Designing a minibinder against a MarR-type protein

The target is an HTH MarR-type domain-containing protein from Actinomycetes: MTSVNALSTSWSDDEVGVMHGLRDWAMASDELNRHLSTWMGLPVSDAEALGQIVWAAQSGSPVSPALLARQMGMTSGAVSVLIDRLERAGYVTRHREGDDRRRVVVRPTATALEGTERFLGFAGAEVAAAVRETPDAELRVIRAFLERMTQAASAANTRLRDAPASTRIDA

The starting binder has 78 residues: MTEFEKYAEMARNAKTAEELFEIFRSYNEWVDDGAYDYDDDDDFESILAVGKTFFSAAIAKGLADDDGEAFLRIFFRR

Backbone model:
Amino acid sequence: MTSVNALSTSWSDDEVGVMHGLRDWAMASDELNRHLSTWMGLPVSDAEALGQIVWAAQSGSPVSPALLARQMGMTSGAVSVLIDRLERAGYVTRHREGDDRRRVVVRPTATALEGTERFLGFAGAEVAAAVRETPDAELRVIRAFLERMTQAASAANTRLRDAPASTRIDA
Amino acid sequence: MTEFEKYAEMARNAKTAEELFEIFRSYNEWVDDGAYDYDDDDDFESILAVGKTFFSAAIAKGLADDDGEAFLRIFFRR
Repeated sequence: MTSVNALSTSWSDDEVGVMHGLRDWAMASDELNRHLSTWMGLPVSDAEALGQIVWAAQSGSPVSPALLARQMGMTSGAVSVLIDRLERAGYVTRHREGDDRRRVVVRPTATALEGTERFLGFAGAEVAAAVRETPDAELRVIRAFLERMTQAASAANTRLRDAPASTRIDA
Repeated sequence: MTEFEKYAEMARNAKTAEELFEIFRSYNEWVDDGAYDYDDDDDFESILAVGKTFFSAAIAKGLADDDGEAFLRIFFRR
């Protein structure tokens, strides 16, 4: 047995097809982020971070530096510099919140919200149409599936972040 | 002198690109293993100040430019 990917050899065609679809969507989404980078006049990592910050604010749960570092796969030193660059570019502000106003949260500025909203209005028409054209019963199933996959990936990421160095192959 | 200031001094005194990058890796390991909380305002400011010193040192050595993407990808990602 010389197979490189034992997971794919144990799955049905439809299961493999779903996993390919998730991968293909991730690649298309990554390309959209590169266009957002050009649109906002930012390096790619900065645009990706700005997208996370905007999404979090609109979801009512603004990001902290530590959460952003985990989402981006960045060290503490790197994420602090990235946040400072976004602030100097006029796209985010740092706020002190919490009980004694010691907790840093990062919020988008009106300029960032306007720029990203215009991007989505320009570039999002085909994705929006695809969602709007999908029957409600199918949307409920798709939503439930995406929630399960996100929870599974999040659980795996937690284990990987918490794993002792001794459990890693290259430790 | 604080440990943050010691790392900043090491960054300023680095003689080669490889030395600067190794000091930066050591610094991030120390921060991430320590009791520091970069969601805390004072800790964030301390970490940021050292990060700026490393970036300034990298610019002085011709290792960074306005397009920091390659720099961040290679040297700041875990």

The site centres on the target helix carrying S76, G77, A78, S80 and V81, whose small side chains let a binder come close. Nearby, target P65 and I83 offer nonpolar surface, while target R94, R96, R102 and R103 face the binder's acidic loop and third helix. Every structure and binding outcome here is computed, and none is measured.

Each step mutates the working design, the best binder so far. Target residues are always labelled as such; all others are the binder's.

What does L48I, a change of shape alone, do in the third helix?

Result: Predicted affinity falls sharply. L48 lies against target S80, V81 and D84, and the variant cannot be placed reliably. Isoleucine branches nearer the backbone and may fit this surface poorly.

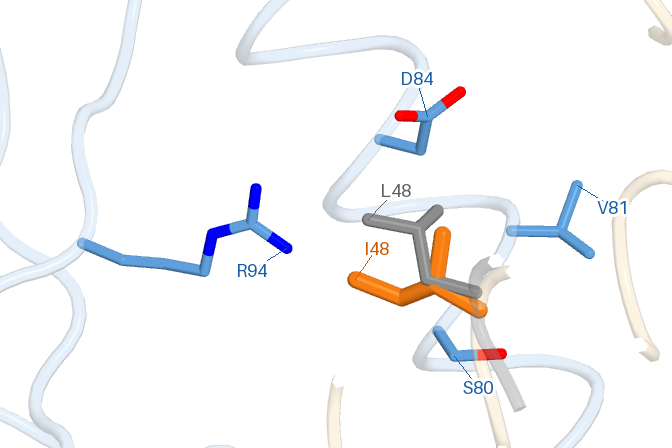
L48I is shown with the old side chain in gray, the new in orange, and target S80, V81, D84 and R94 in blue. In every panel, a dashed line is a polar contact in that particular model; the discussion ignores those that don't recur across predictions.

How about F76H, in the binder's tail?

Result: This is expected to reduce affinity. H76 touches target M74, but the backbone hydrogen bond that F76 makes with target T75 disappears, suggesting that the tail shifts.

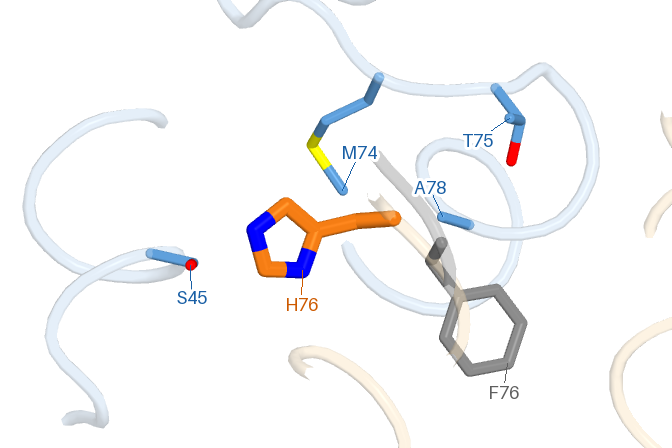
F76H appears beside target M74, T75 and A78.

What if F44Y in the third helix joins E69Q in the fourth?

Result: Predicted affinity drops steeply. Y44 gains a hydrogen bond to the backbone of target S80 but loses contact with target I83. Q69 keeps one of two hydrogen bonds to target S45 and meets target P43. Either mutation could be responsible.

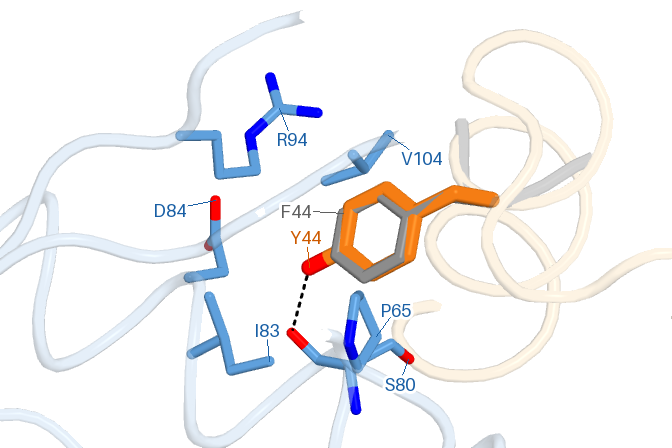
F44Y is drawn among target P65, S80, I83 and R94.

What follows from N28D/E45D, in the second and third helices?

Result: Predicted affinity falls. N28 hydrogen-bonds to target T75 and the backbone of target G77, and aspartate, lacking the amide donor, makes neither bond. D45 retains the salt bridge to target R94, although D42 loses its own to target R102. The lost bonds are a plausible cause.

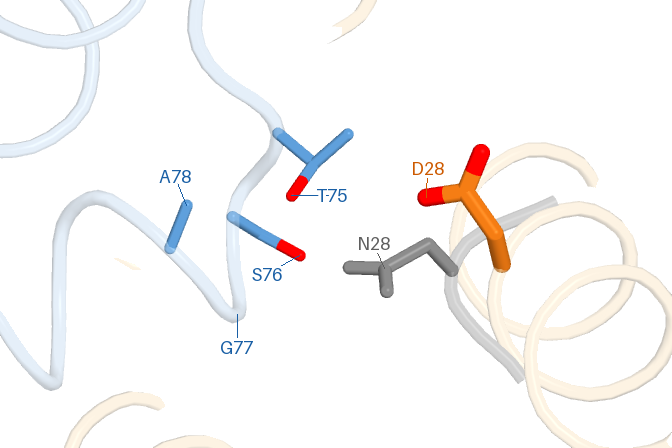
N28D sits beside target T75, S76, G77 and A78.

How does D32T/L48M fare in those same helices?

Result: A large loss of affinity is predicted, and no dependable pose emerges. D32 hydrogen-bonds to target S76, which threonine may not reach, while flexible methionine may fit less snugly than L48. The two effects cannot be separated.

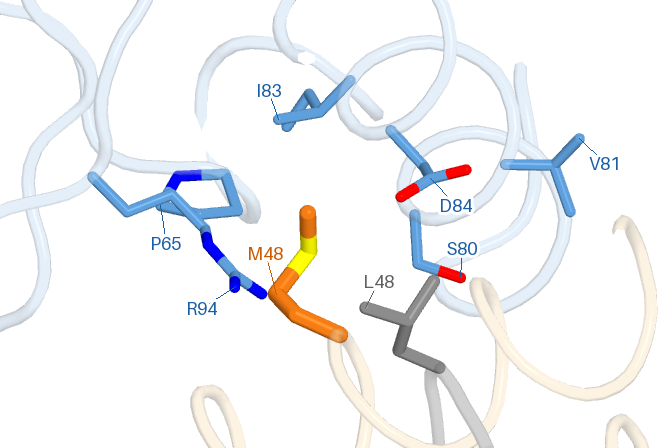
L48M is shown with target S80, V81 and D84.

What about two loop mutations, D39V/D66S?

Result: The pair is expected to reduce affinity greatly, and its placement is uncertain. D39 hydrogen-bonds to target S64 and the backbone of target A66, and pairs with target R103. Valine's side chain can do none of this. D66 has no stable contact, so D39V is the likelier cause.

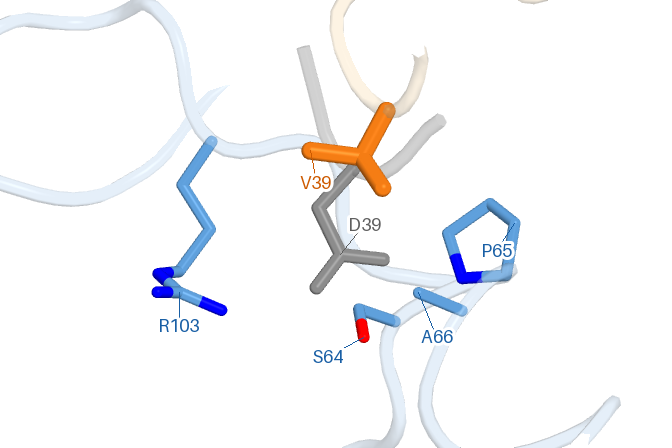
D39V appears with target S64, P65, A66 and R103.

What happens when Y38F removes a hydroxyl from the acidic loop?

Result: Predicted affinity rises, and this variant replaces the start as the working design. The ring stays against target P65, A66, S76 and V79, trading target A69 for target S80. This largely nonpolar patch probably suits a ring with no hydroxyl to bury.

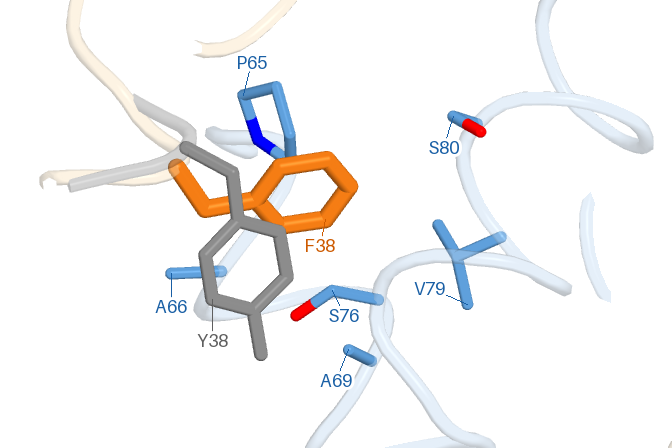
Y38F is drawn among target P65, A66, A69, S76, V79 and S80.

What does L72F bring to the fourth helix?

Result: Predicted affinity is about unchanged, so L72 stays. Leucine only grazes target S45, M74, A78, L82 and R85, whereas phenylalanine rests against them. Meanwhile N28 loses its bond to target G77, which may offset the added packing.

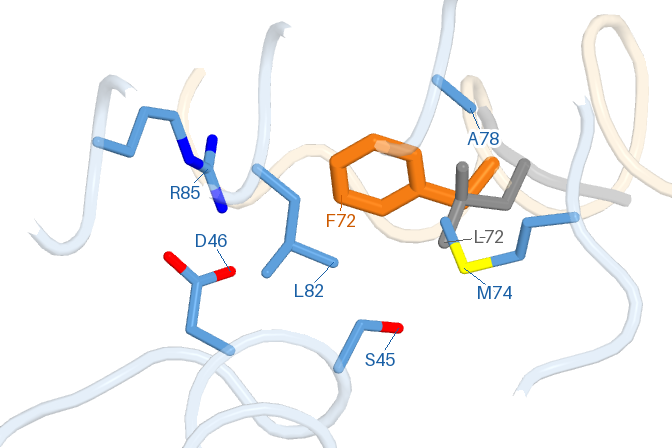
L72F is shown near target M74, A78, L82 and R85, with the old binder laid onto the new pose.

What if D32N/E69M removes two negative charges?

Result: Predicted affinity falls a long way, leaving no trustworthy pose. D32 bonds to target S76 and E69 to target S45. Methionine would ease repulsion from target D46 but cannot keep E69's hydrogen bonds, and asparagine may replace D32 imperfectly.

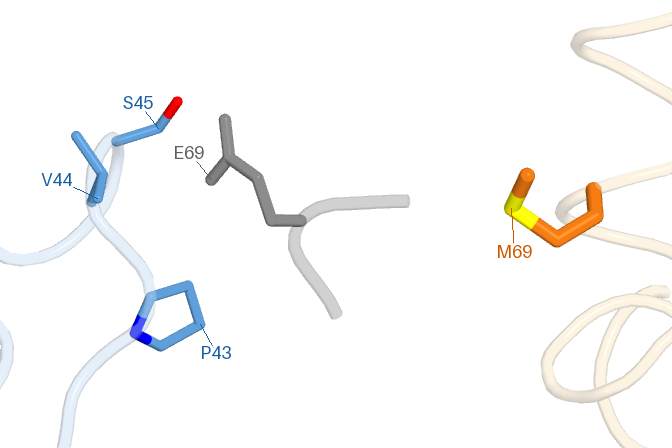
E69M appears near target P43, V44 and S45, with the variant laid onto the earlier design's pose.

How does the third helix take an extra acid, F44D?

Result: Expected affinity is far lower, and the binder finds no convincing position. F44 nestles among target P65, S80, I83 and R94. Despite the nearby arginine, aspartate probably leaves a gap and puts charge against nonpolar surface.

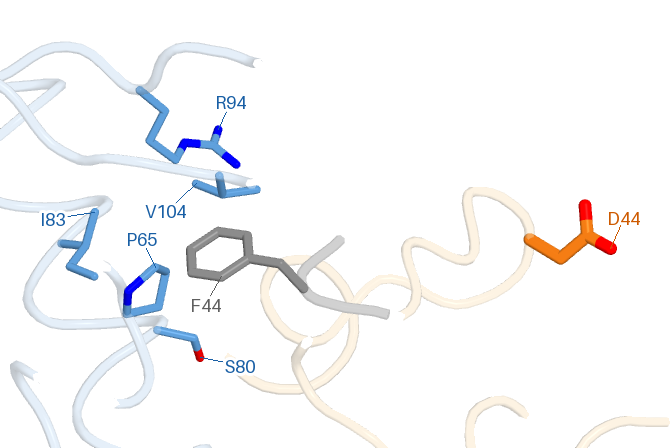
F44D is drawn near target P65, S80, I83 and R94, with the variant laid onto the earlier design's pose.

And E45W, one position along?

Result: This mutation is expected to reduce affinity. Tryptophan leans on target R94 where glutamate forms a salt bridge, suggesting that charge matters more here than bulk.

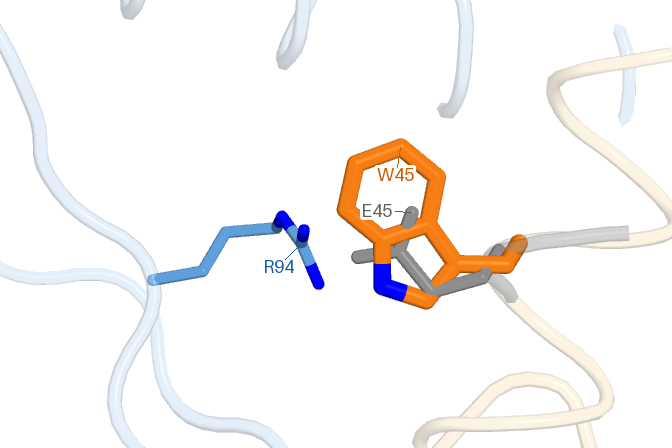
E45W is shown beside target R94.

What does D39Y do in the acidic loop?

Result: Predicted affinity plunges. Of D39's contacts, only the backbone hydrogen bond to target V104 survives. D37 also loses its salt bridge to target R103, and D41 its backbone bond to target R102. The small aspartate appears to organize this whole stretch.

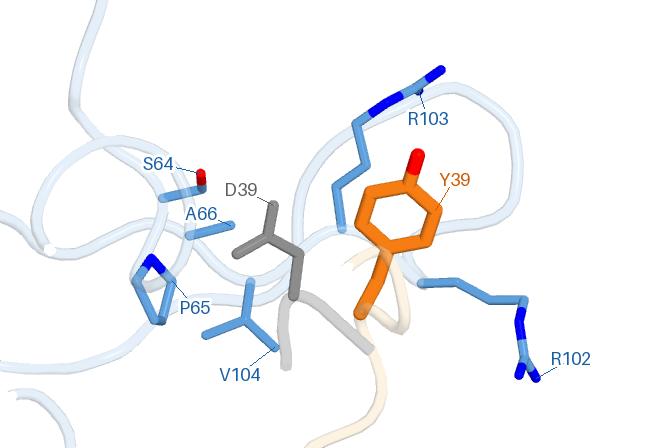
D39Y appears among target S64, A66, R102, R103 and V104.

What comes of L72D/F76W, in the fourth helix and tail?

Result: The pair is expected to enhance affinity, and both mutations join Y38F in the working design. D72 merely brushes target S45. W76 lies against target M74, whereas F76 in the preceding working design meets target G77 and A78. F71 now settles onto target M74 and A78, while E69 loses a bond to target S45 but escapes the like charge of target D46. This repacking may explain the gain, though neither mutation can be credited alone.

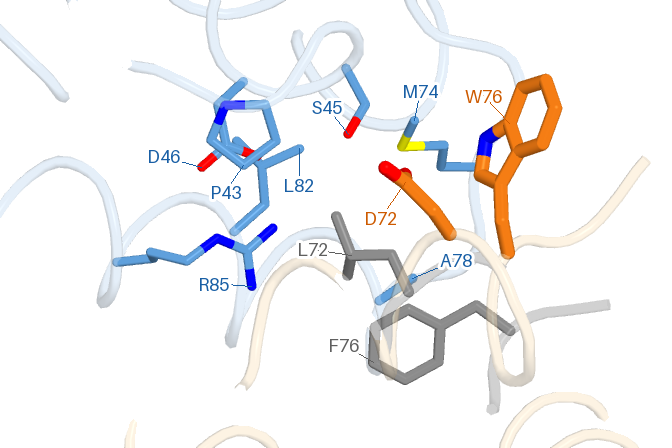
L72D/F76W is shown with target S45, D46, M74, A78 and R85.

How does F44Y behave without E69Q?

Result: Predicted affinity declines. Tyrosine again bonds to the backbone of target S80 and leaves target I83, and F24 and F71 each lose some packing. The new bond apparently does not repay the altered fit.

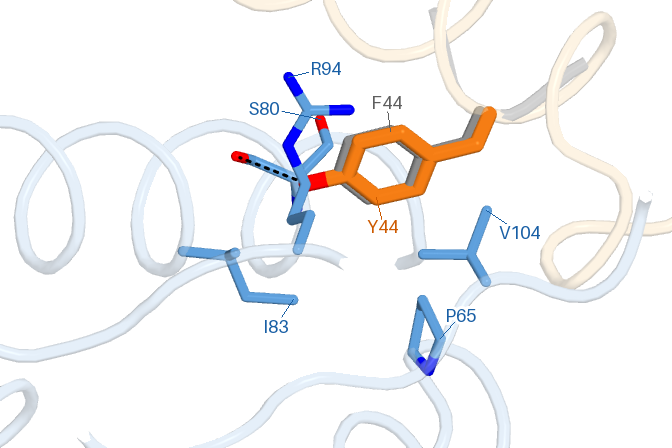
F44Y sits among target P65, S80, I83, R94 and V104.

What about the same exchange in the second helix, F24Y?

Result: Lower affinity is predicted. F24 covers target G77 and A78, while Y24 instead hydrogen-bonds to the backbone of target A78. F55 loses contact with target V81, and F71 with target M74 and A78, so the hydroxyl may displace neighbouring rings.

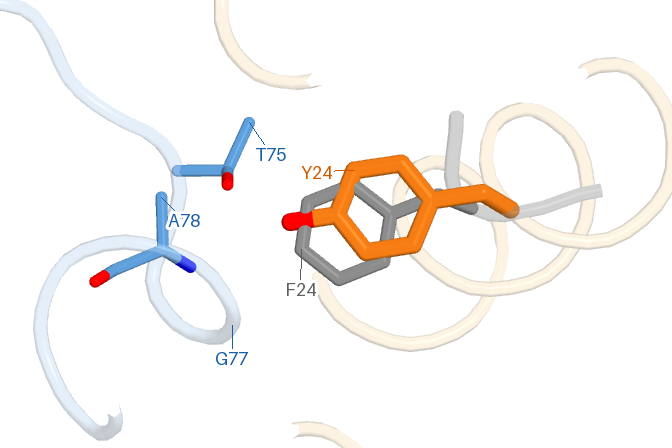
F24Y is drawn beside target T75, G77 and A78.

Where does F55Y/R77W, in the third helix and tail, lead?

Result: Predicted affinity falls. F55 rests on target V81, which Y55 only skims. R77 has a glancing contact with target R161, W77 has no lasting partner, and W76 leaves target M74. Looser packing from either mutation could account for the drop.

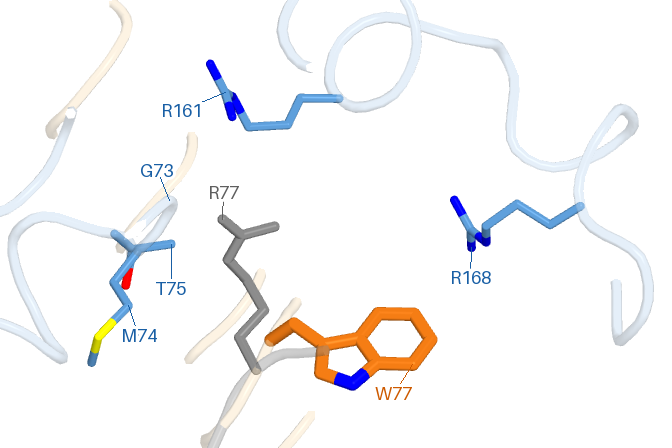
R77W appears with target M74, T75 and R161.

The best design overall carries Y38F/L72D/F76W, with a confidently modelled interface and predicted affinity far above the start: MTEFEKYAEMARNAKTAEELFEIFRSYNEWVDDGAYDFDDDDDFESILAVGKTFFSAAIAKGLADDDGEAFDRIFWRR

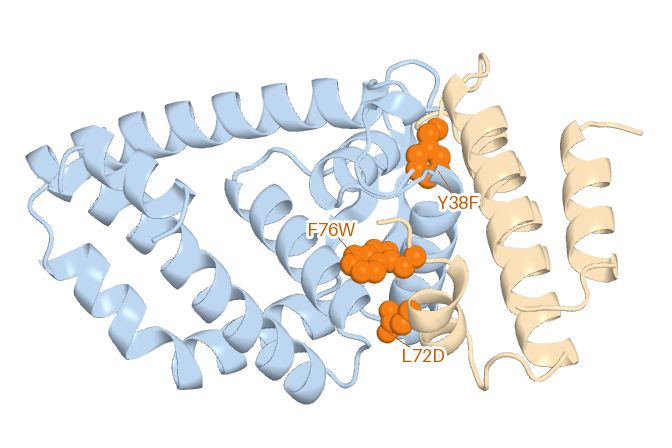
The final complex shows the target in pale blue and the binder in pale orange, with side chains that differ from the start as orange spheres.

So what does this target want? The predictions favor nonpolar side chains fitted around its central helix: F24 over target G77 and A78, F38 and F44 around target P65, and L48 and F55 at target V81. They also favor D72 and W76 together, with F71 and W76 meeting target M74.

Among polar positions, they favor aspartate at 39 for target S64, A66 and R103, and an acid at 45 for target R94. The best model also keeps N28 and D32 bonded to target T75 and S76, and D37, D40 and D41 paired with the target's arginines.

The predictions argue against hydroxyls on the rings at 24, 38 and 44, aspartate at 44, isoleucine at 48, histidine at 76, and bulky rings in place of the acids at 39 and 45. Here, a new hydrogen bond that costs existing packing tends to lower predicted affinity.